Mutating a nanobody against a DUF2188 protein

The target is a DUF2188 domain-containing protein from Halobacteriales.

Target sequence, possibly one domain of the protein: MSDSTTEPTRVWLVERTYSDDEQNLVILTYATTDGTRYSRKERALTSFTDVRETTAAIDADPGSVGPVEDPERRERYAAEASRMAEKHDPDDAI

Starting nanobody, numbered sequentially along the chain: EVQLVESGGGLVQPGGSLTLSCAASGFTFIIIGMAWYRQAPGKKRELVAGVIRGGGTNYMDSVKGRFTISRDNAKNSVYLQMNSLRAEDTAVYYCAARELPPRAPYRLYWGQGTLVTVSS

This is the structural model for those sequences.
């Protein structure tokens, strides 16, 4: 990961999960289409009507992306991010 | 096919109690929350109470202290205990469930409704 990059990194939603135990978190994982970098976001779910929009992609700040070190995860993230990018515009609601 | 099956509606006197039940089946992904809505004749459907999978609840003001929502996550069921019922609680009550797909928009499902009539 080059620290010389000051521009946001385009990442695509590869999975959205819910913490099942007591934390009440929606966990959003985004990745680059080559699967080498990821960004993870957590949103607290406080009520049934809390339905904040999830977009197909975000432009992640350089400090919020990290390397995908597991090769199996890199392959999976690449496949899912590429599929998302093929099917959607970045601001499509997911 | 996702189905929400409500039960427990009926005719009750003012000040009485009822328990509504709803069971969800046929979903593919996790149900992150369930809720009860109601609709009286000539009015918009309104949220009565909601509960998220981890236990957080929310209630409309007019039912606070009288109604209690609870959820059995193992059975994907939601319950509404309605106490101190009033004529204005008369409505068709609808169960709702929110499914969280990992890569597709949230899905909101509705039951067919169960009638609660508070006689007066």
């Amino acid at each position: 990961m080059s620290d010389s990059t000051t521009e946001p990194t385009r990442v695509w939603l590869v999975e959205r999960t819910y913490s099942d135990d007591e934390q009440n978190l929606v966990i959003l994982t985004y990745a680059t289409t080559d699967g080498t970098r990821y960004s993870r976001k957590e949103r607290a779910l406080t009520s049934f009507t809390d339905v904040r929009e999830t977009t197909a992609a975000i432009d992640a700040d350089p400090g919020s992306v990290g390397p995908v070190e597991d090769p199996e995860r890199r392959e999976r993230y690449a496949a899912e991010a590429s599929r998302m990018a093929e099917k959607h515009d970045p601001d499509d609601a997911i | 096919e996702v189905q929400l099956v409500e039960s427990g509606g009926g005719l009750v006197q003012p000040g009485g109690s009822l328990t509504l039940s709803c069971a969800a089946s046929g979903f593919t992904f996790i149900i992150i929350g369930m809720a009860w809505y109601r609709q009286a004749p000539g009015k918009k459907r309104e949220l009565v109470a909601g509960v998220i999978r981890g236990g957080g609840t929310n209630y409309m003001d007019s039912v606070k202290g009288r109604f209690t929502i609870s959820r059995d996550n193992a059975k994907n069921s939601v319950y509404l205990q309605m106490n101190s019922l009033r004529a204005e609680d008369t409505a068709v009550y609808y169960c709702a469930a929110r499914e969280l797909p990992p890569r597709a928009p949230y899905r909101l499902y509705w039951g067919q409704g169960t009638l609660v009539t508070v006689s007066s």

All structures and binding changes here come from a model's prediction of each variant's interface, not from measurement.

1. What happens when A104G removes a methyl group from the binder's CDR3 loop? Result: The variant ranks worse than the starting design, which remains the baseline. Both Ala104 and Gly104 form a backbone hydrogen bond to target Arg16, so the contacts do not explain the drop. Glycine may make the loop too flexible.

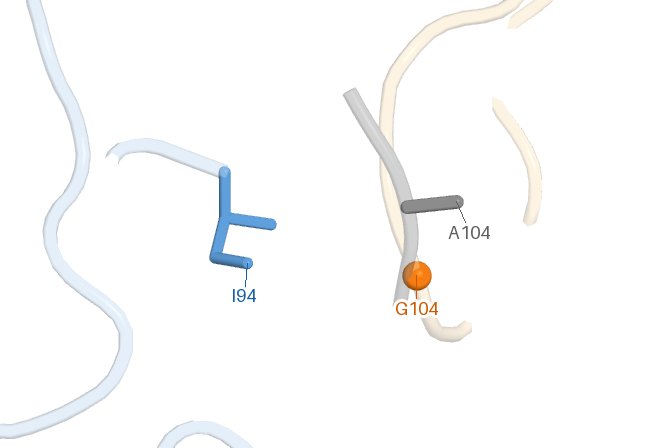
A104G near target Ile94, with the old side chain in gray, the new in orange and the target in blue, as in all close-ups. Each close-up shows one of several predicted models, with close polar atoms joined by dashes; a bond that most other predictions lack is treated as absent in the text.

2. How does the design fare with P105D, which puts a negative charge in CDR3? Result: It ranks lower, and Pro105 stays. The proline rests against target Ile94, whereas the aspartate forms a salt bridge with target Arg83. Nearby, binder Pro101 and Pro102 lose their backbone hydrogen bonds with target Arg16, and binder Arg103 stops packing against target Val14. The new charge pair seems a poor trade for the loop's fit along this target strand.

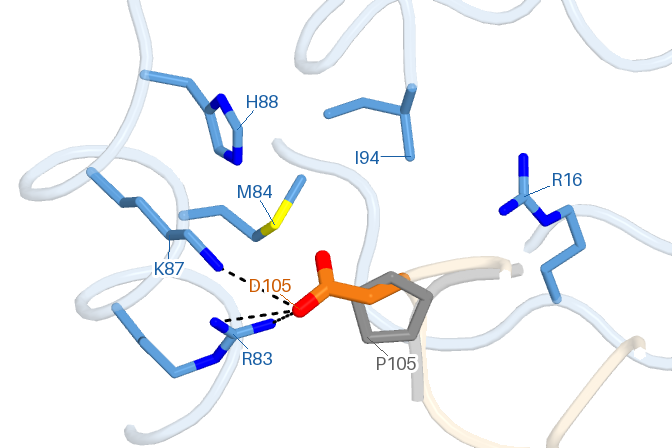
P105D with target Arg16, Arg83 and Ile94, the old binder overlaid on the new pose.

3. What does R98F do by replacing a charged CDR3 side chain with an aromatic one? Result: The design ranks far worse, and the mutation is dropped. Arg98 lies against target Phe48 and Val51, but the variant cannot be placed reliably on the target, so its contacts are unknown. A broad, rigid ring may not fit where the flexible arginine does.

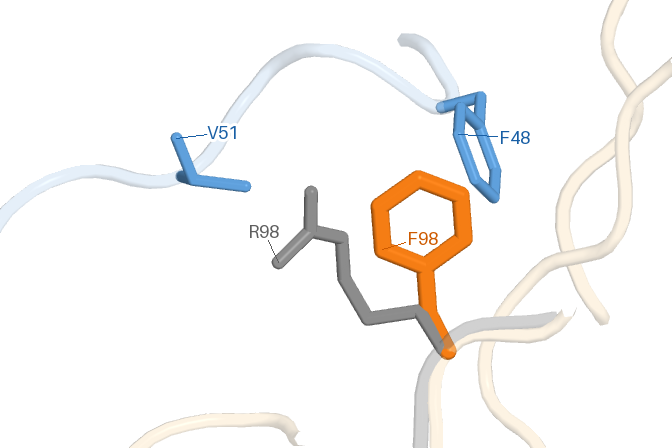
R98F with target Phe48 and Val51, the variant overlaid on the earlier design's pose.

4. What is the effect of I52W, which enlarges a hydrophobic residue in CDR2? Result: This variant ranks lower, so Ile52 is kept. The isoleucine touches target Asn24, Leu45, Thr46 and Ser47. Tryptophan exchanges Asn24 for Phe48 and adds a hydrogen bond to the Thr46 backbone. Elsewhere, binder Arg98 gains a hydrogen bond to the target's Phe48 backbone, while binder Ile32 loses target Leu45. The extra bulk may disturb neighboring packing enough to outweigh the gains.

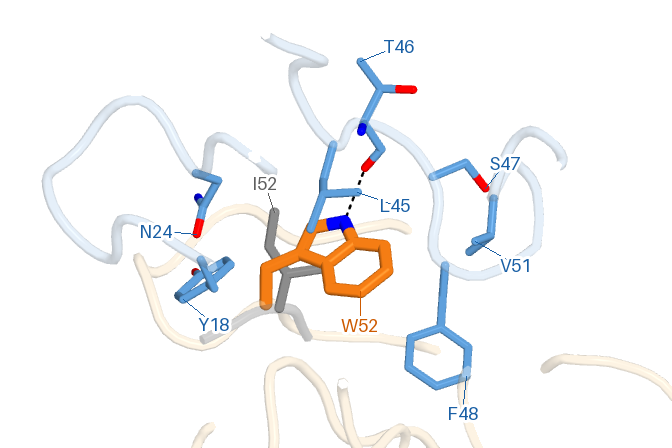
I52W among target Asn24, Leu45, Thr46, Ser47 and Phe48.

5. What follows when G56A adds a methyl group to CDR2? Result: The ranking is about the same, and the baseline keeps Gly56. The glycine has no lasting contact with the target, and alanine only grazes target Thr46. This position appears to lie at the rim of the interface, where a methyl group matters little.

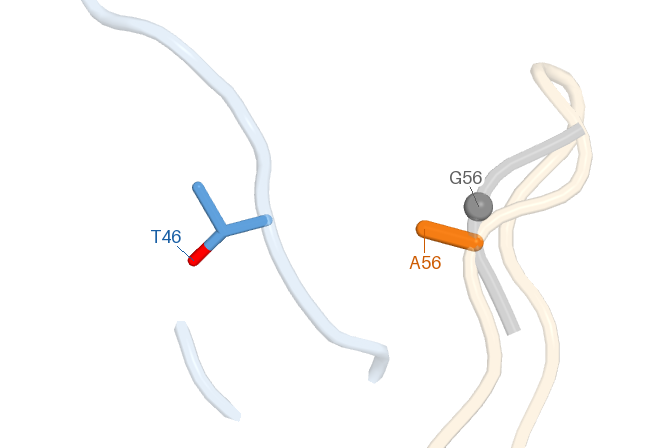
G56A beside target Thr46.

6. How does Y106L, an aromatic-to-aliphatic change in CDR3, compare with the baseline? Result: It ranks better and becomes the new baseline. Tyrosine and leucine both sit against target Arg16, so the contacts offer no clear reason. An arginine has a hydrocarbon stem beneath its charged tip, and leucine may fit that surface more comfortably than the larger ring does.

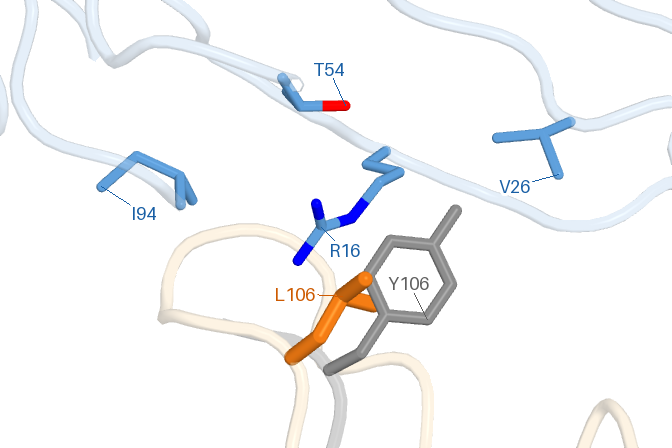
Y106L with target Arg16, Val26, Thr54 and Ile94.

7. What happens when I32Y brings a phenol ring into CDR1? Result: The variant ranks far lower and is set aside. Ile32 nestles against target Tyr18 and Leu45, while Tyr32 finds no stable partner and the binder shifts on the target. Binder Ile30 loses target Tyr18, binder Leu100 loses target Arg16, and the salt bridge from binder Arg53 to target Asp20 breaks. New contacts, from binder Leu47 to target Phe48 and binder Pro101 to target Tyr18 and Val26, do not compensate. Tyrosine is probably too large for this spot.

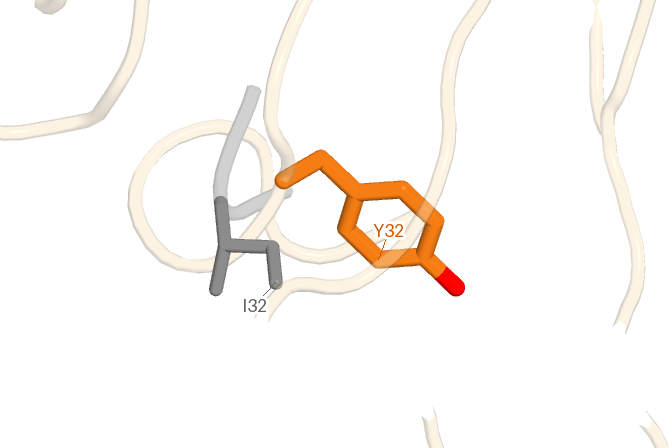
I32Y, with the old binder overlaid on the new pose.

8. What comes of P105W, which swaps a CDR3 proline for a large aromatic residue? Result: The design ranks much worse, and Pro105 again stays. Proline meets target Ile94, but the tryptophan variant has no dependable placement to compare. Taken with P105D, this suggests that the position suits proline's compact shape or its restraint on the backbone.

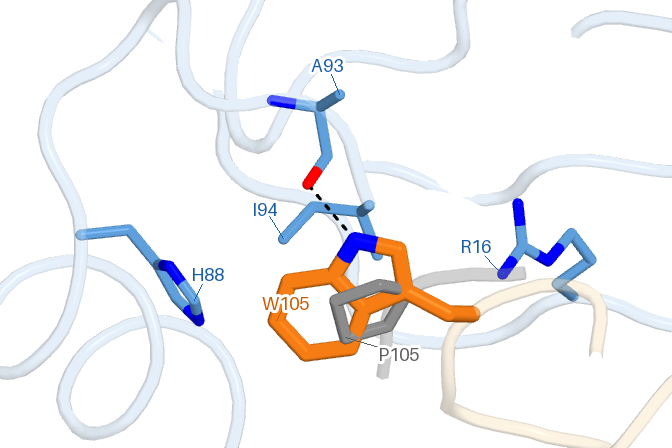
P105W with target Arg16, His88, Ala93 and Ile94.

9. How does the design respond to R103N, which makes a CDR3 side chain shorter and neutral? Result: It ranks far worse, leaving the baseline unchanged. Arg103 forms a salt bridge with target Glu80 on a helix, hydrogen bonds to the backbone of target Val14 on a strand, and lies against both residues. Asparagine manages only a hydrogen bond to Glu80. It apparently lacks the reach and charge to engage helix and strand together.

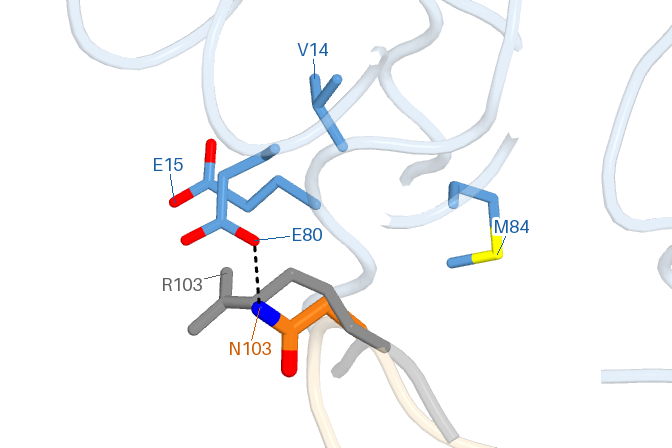
R103N with target Val14, Glu15, Glu80 and Met84.

10. What does P102Q do by replacing a CDR3 proline with a flexible polar residue? Result: The variant ranks about level with the baseline and is not adopted. Either residue makes a backbone-to-backbone hydrogen bond with target Arg16, which may be why the side chain matters little. Elsewhere, binder Leu47 gains contact with target Phe48, and binder Arg53 loses its salt bridge with target Asp20.

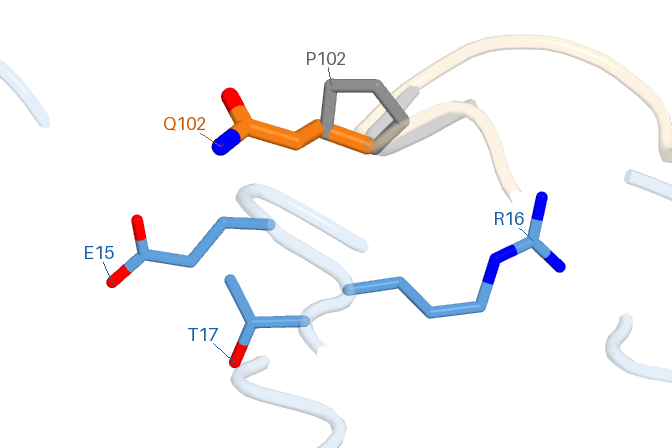
P102Q alongside target Glu15, Arg16 and Thr17.

11. What is the effect of A104Y, which puts a large side chain in CDR3? Result: The design ranks worse, so Ala104 remains. The backbone hydrogen bond to target Arg16 survives, while binder Asn58 stops packing against target Ser47 and binder Leu47 picks up target Phe48. These changes give no clear cause. Since glycine also ranks lower, alanine may support the loop's shape without adding bulk.

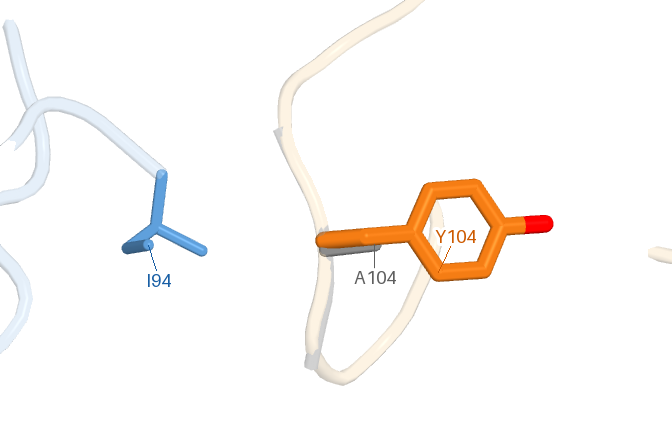
A104Y near target Ile94.

12. How does R98I fare, with a branched hydrophobic residue replacing a CDR3 arginine? Result: It ranks higher and joins Y106L in the baseline. In the outgoing baseline, Arg98 touches target Phe48 and hydrogen bonds to its backbone. Isoleucine gives up that bond but contacts both Phe48 and Val51. Binder Ile32, Leu47 and Leu106 also gain contacts with target Val51, Phe48 and Arg52, respectively. Binder Leu100 loses target Tyr18, and binder Arg53 loses its salt bridge with target Asp20. Compact nonpolar packing seems to outweigh these losses, and the contrast with R98F suggests that shape matters as well as hydrophobicity.

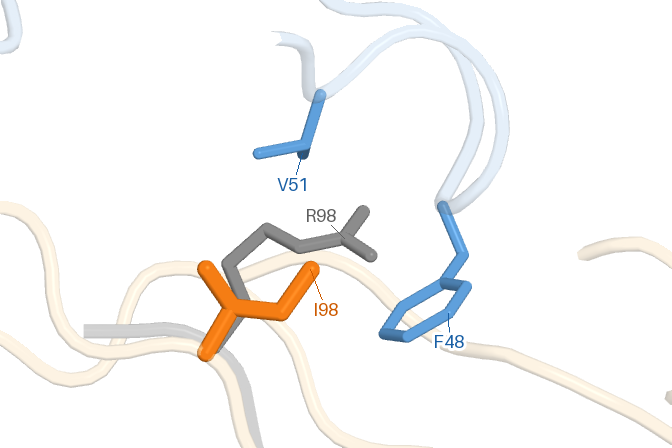
R98I with target Phe48 and Val51.

13. What happens when L106A trims a CDR3 leucine to a methyl group? Result: The variant ranks far lower, and Leu106 is retained. In this baseline the leucine lies against target Arg16, Arg52 and Glu53, whereas alanine merely brushes target Arg16 and Ile94. Binder Arg103 also loses its hydrogen bond to the target's Val14 backbone. With leucine preferred to both tyrosine and alanine, the site appears to suit a medium-sized hydrophobic side chain.

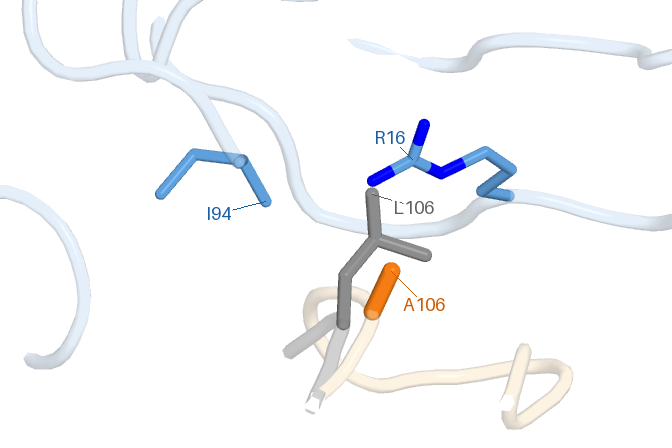
L106A with target Arg16 and Ile94, the old binder overlaid on the new pose.

14. What follows when A35L lengthens a small side chain in CDR1? Result: This design ranks much worse and is discarded. Ala35 touches target Phe48, while the leucine variant yields no trustworthy arrangement of the complex. Phe48 is already surrounded by binder residues, including Tyr37, Leu47 and Ile98, so leucine may take up space that the target's ring needs.

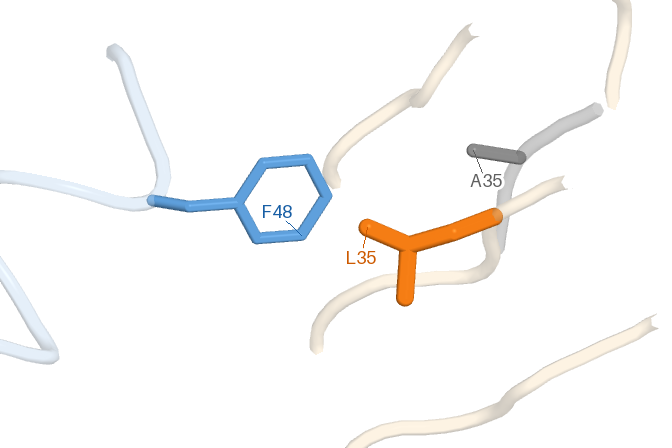
A35L beside target Phe48.

15. How does R103H, which puts an imidazole ring in CDR3, compare with the baseline? Result: It ranks lower, and Arg103 stays. Histidine keeps the hydrogen bond to the target's Val14 backbone and still touches target Glu80, but loses the salt bridge and the packing against Val14. It is shorter than arginine and mostly uncharged at neutral pH, so, as with asparagine, length and charge are the likely missing features.

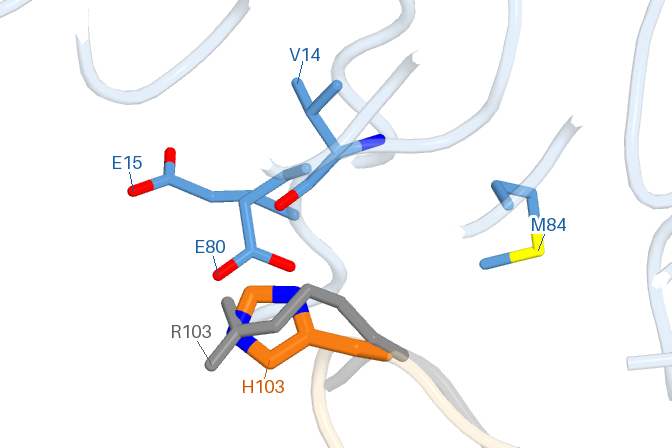
R103H with target Val14, Glu15, Glu80 and Met84.

16. What does G33A do by adding a methyl group to CDR1? Result: The ranking is essentially unchanged, and the baseline keeps Gly33. Glycine only skims target Phe48, and alanine makes fuller contact, but binder Ile52 loses its own contact with that residue. The gain and the loss may cancel.

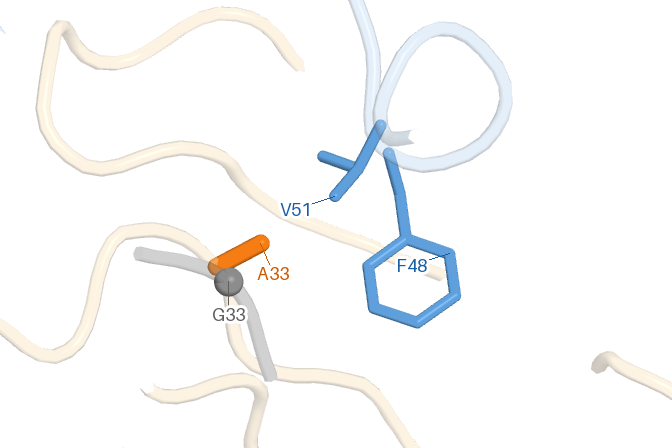
G33A with target Phe48 and Val51.

The best design overall carries Y106L and R98I. It ranks better than the starting nanobody, and its interface is predicted with moderate confidence.

Final sequence: EVQLVESGGGLVQPGGSLTLSCAASGFTFIIIGMAWYRQAPGKKRELVAGVIRGGGTNYMDSVKGRFTISRDNAKNSVYLQMNSLRAEDTAVYYCAAIELPPRAPLRLYWGQGTLVTVSS

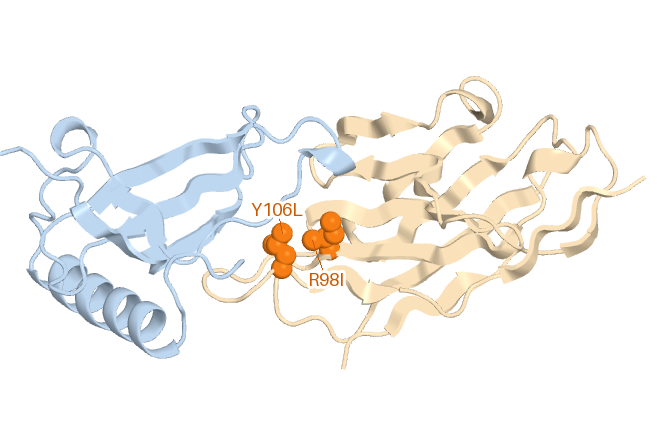
The final complex, with the target in pale blue, the binder in pale orange and the side chains changed by R98I and Y106L as orange spheres.

Around target Phe48 and Val51, the predictions favor a closely fitted hydrophobic surface on the binder: isoleucine at 98, a small alanine at 35 and isoleucine rather than tryptophan at 52. Binder Tyr37, Leu47 and Asn58 also meet Phe48, though no trial varies them. Next to this patch, binder Ile32 spans target Tyr18, Leu45 and Val51 and is strongly preferred to tyrosine.

Along the target strand containing Val14 and Arg16, the predictions favor a CDR3 that keeps its backbone hydrogen bonds from positions 101, 102 and 104. The preferred side chains are a long, positive arginine at 103 for target Glu80, alanine at 104, proline at 105 against target Ile94, and a medium-sized leucine at 106 against target Arg16. Binder positions 33, 56 and 102 tolerate the mutations tried, without benefit.

For predicted binding, the changes to avoid are new aromatic bulk at binder positions 32, 52, 98, 104 and 105, leucine at 35, aspartate at 105, and trimming the side chains at 103, 104 or 106.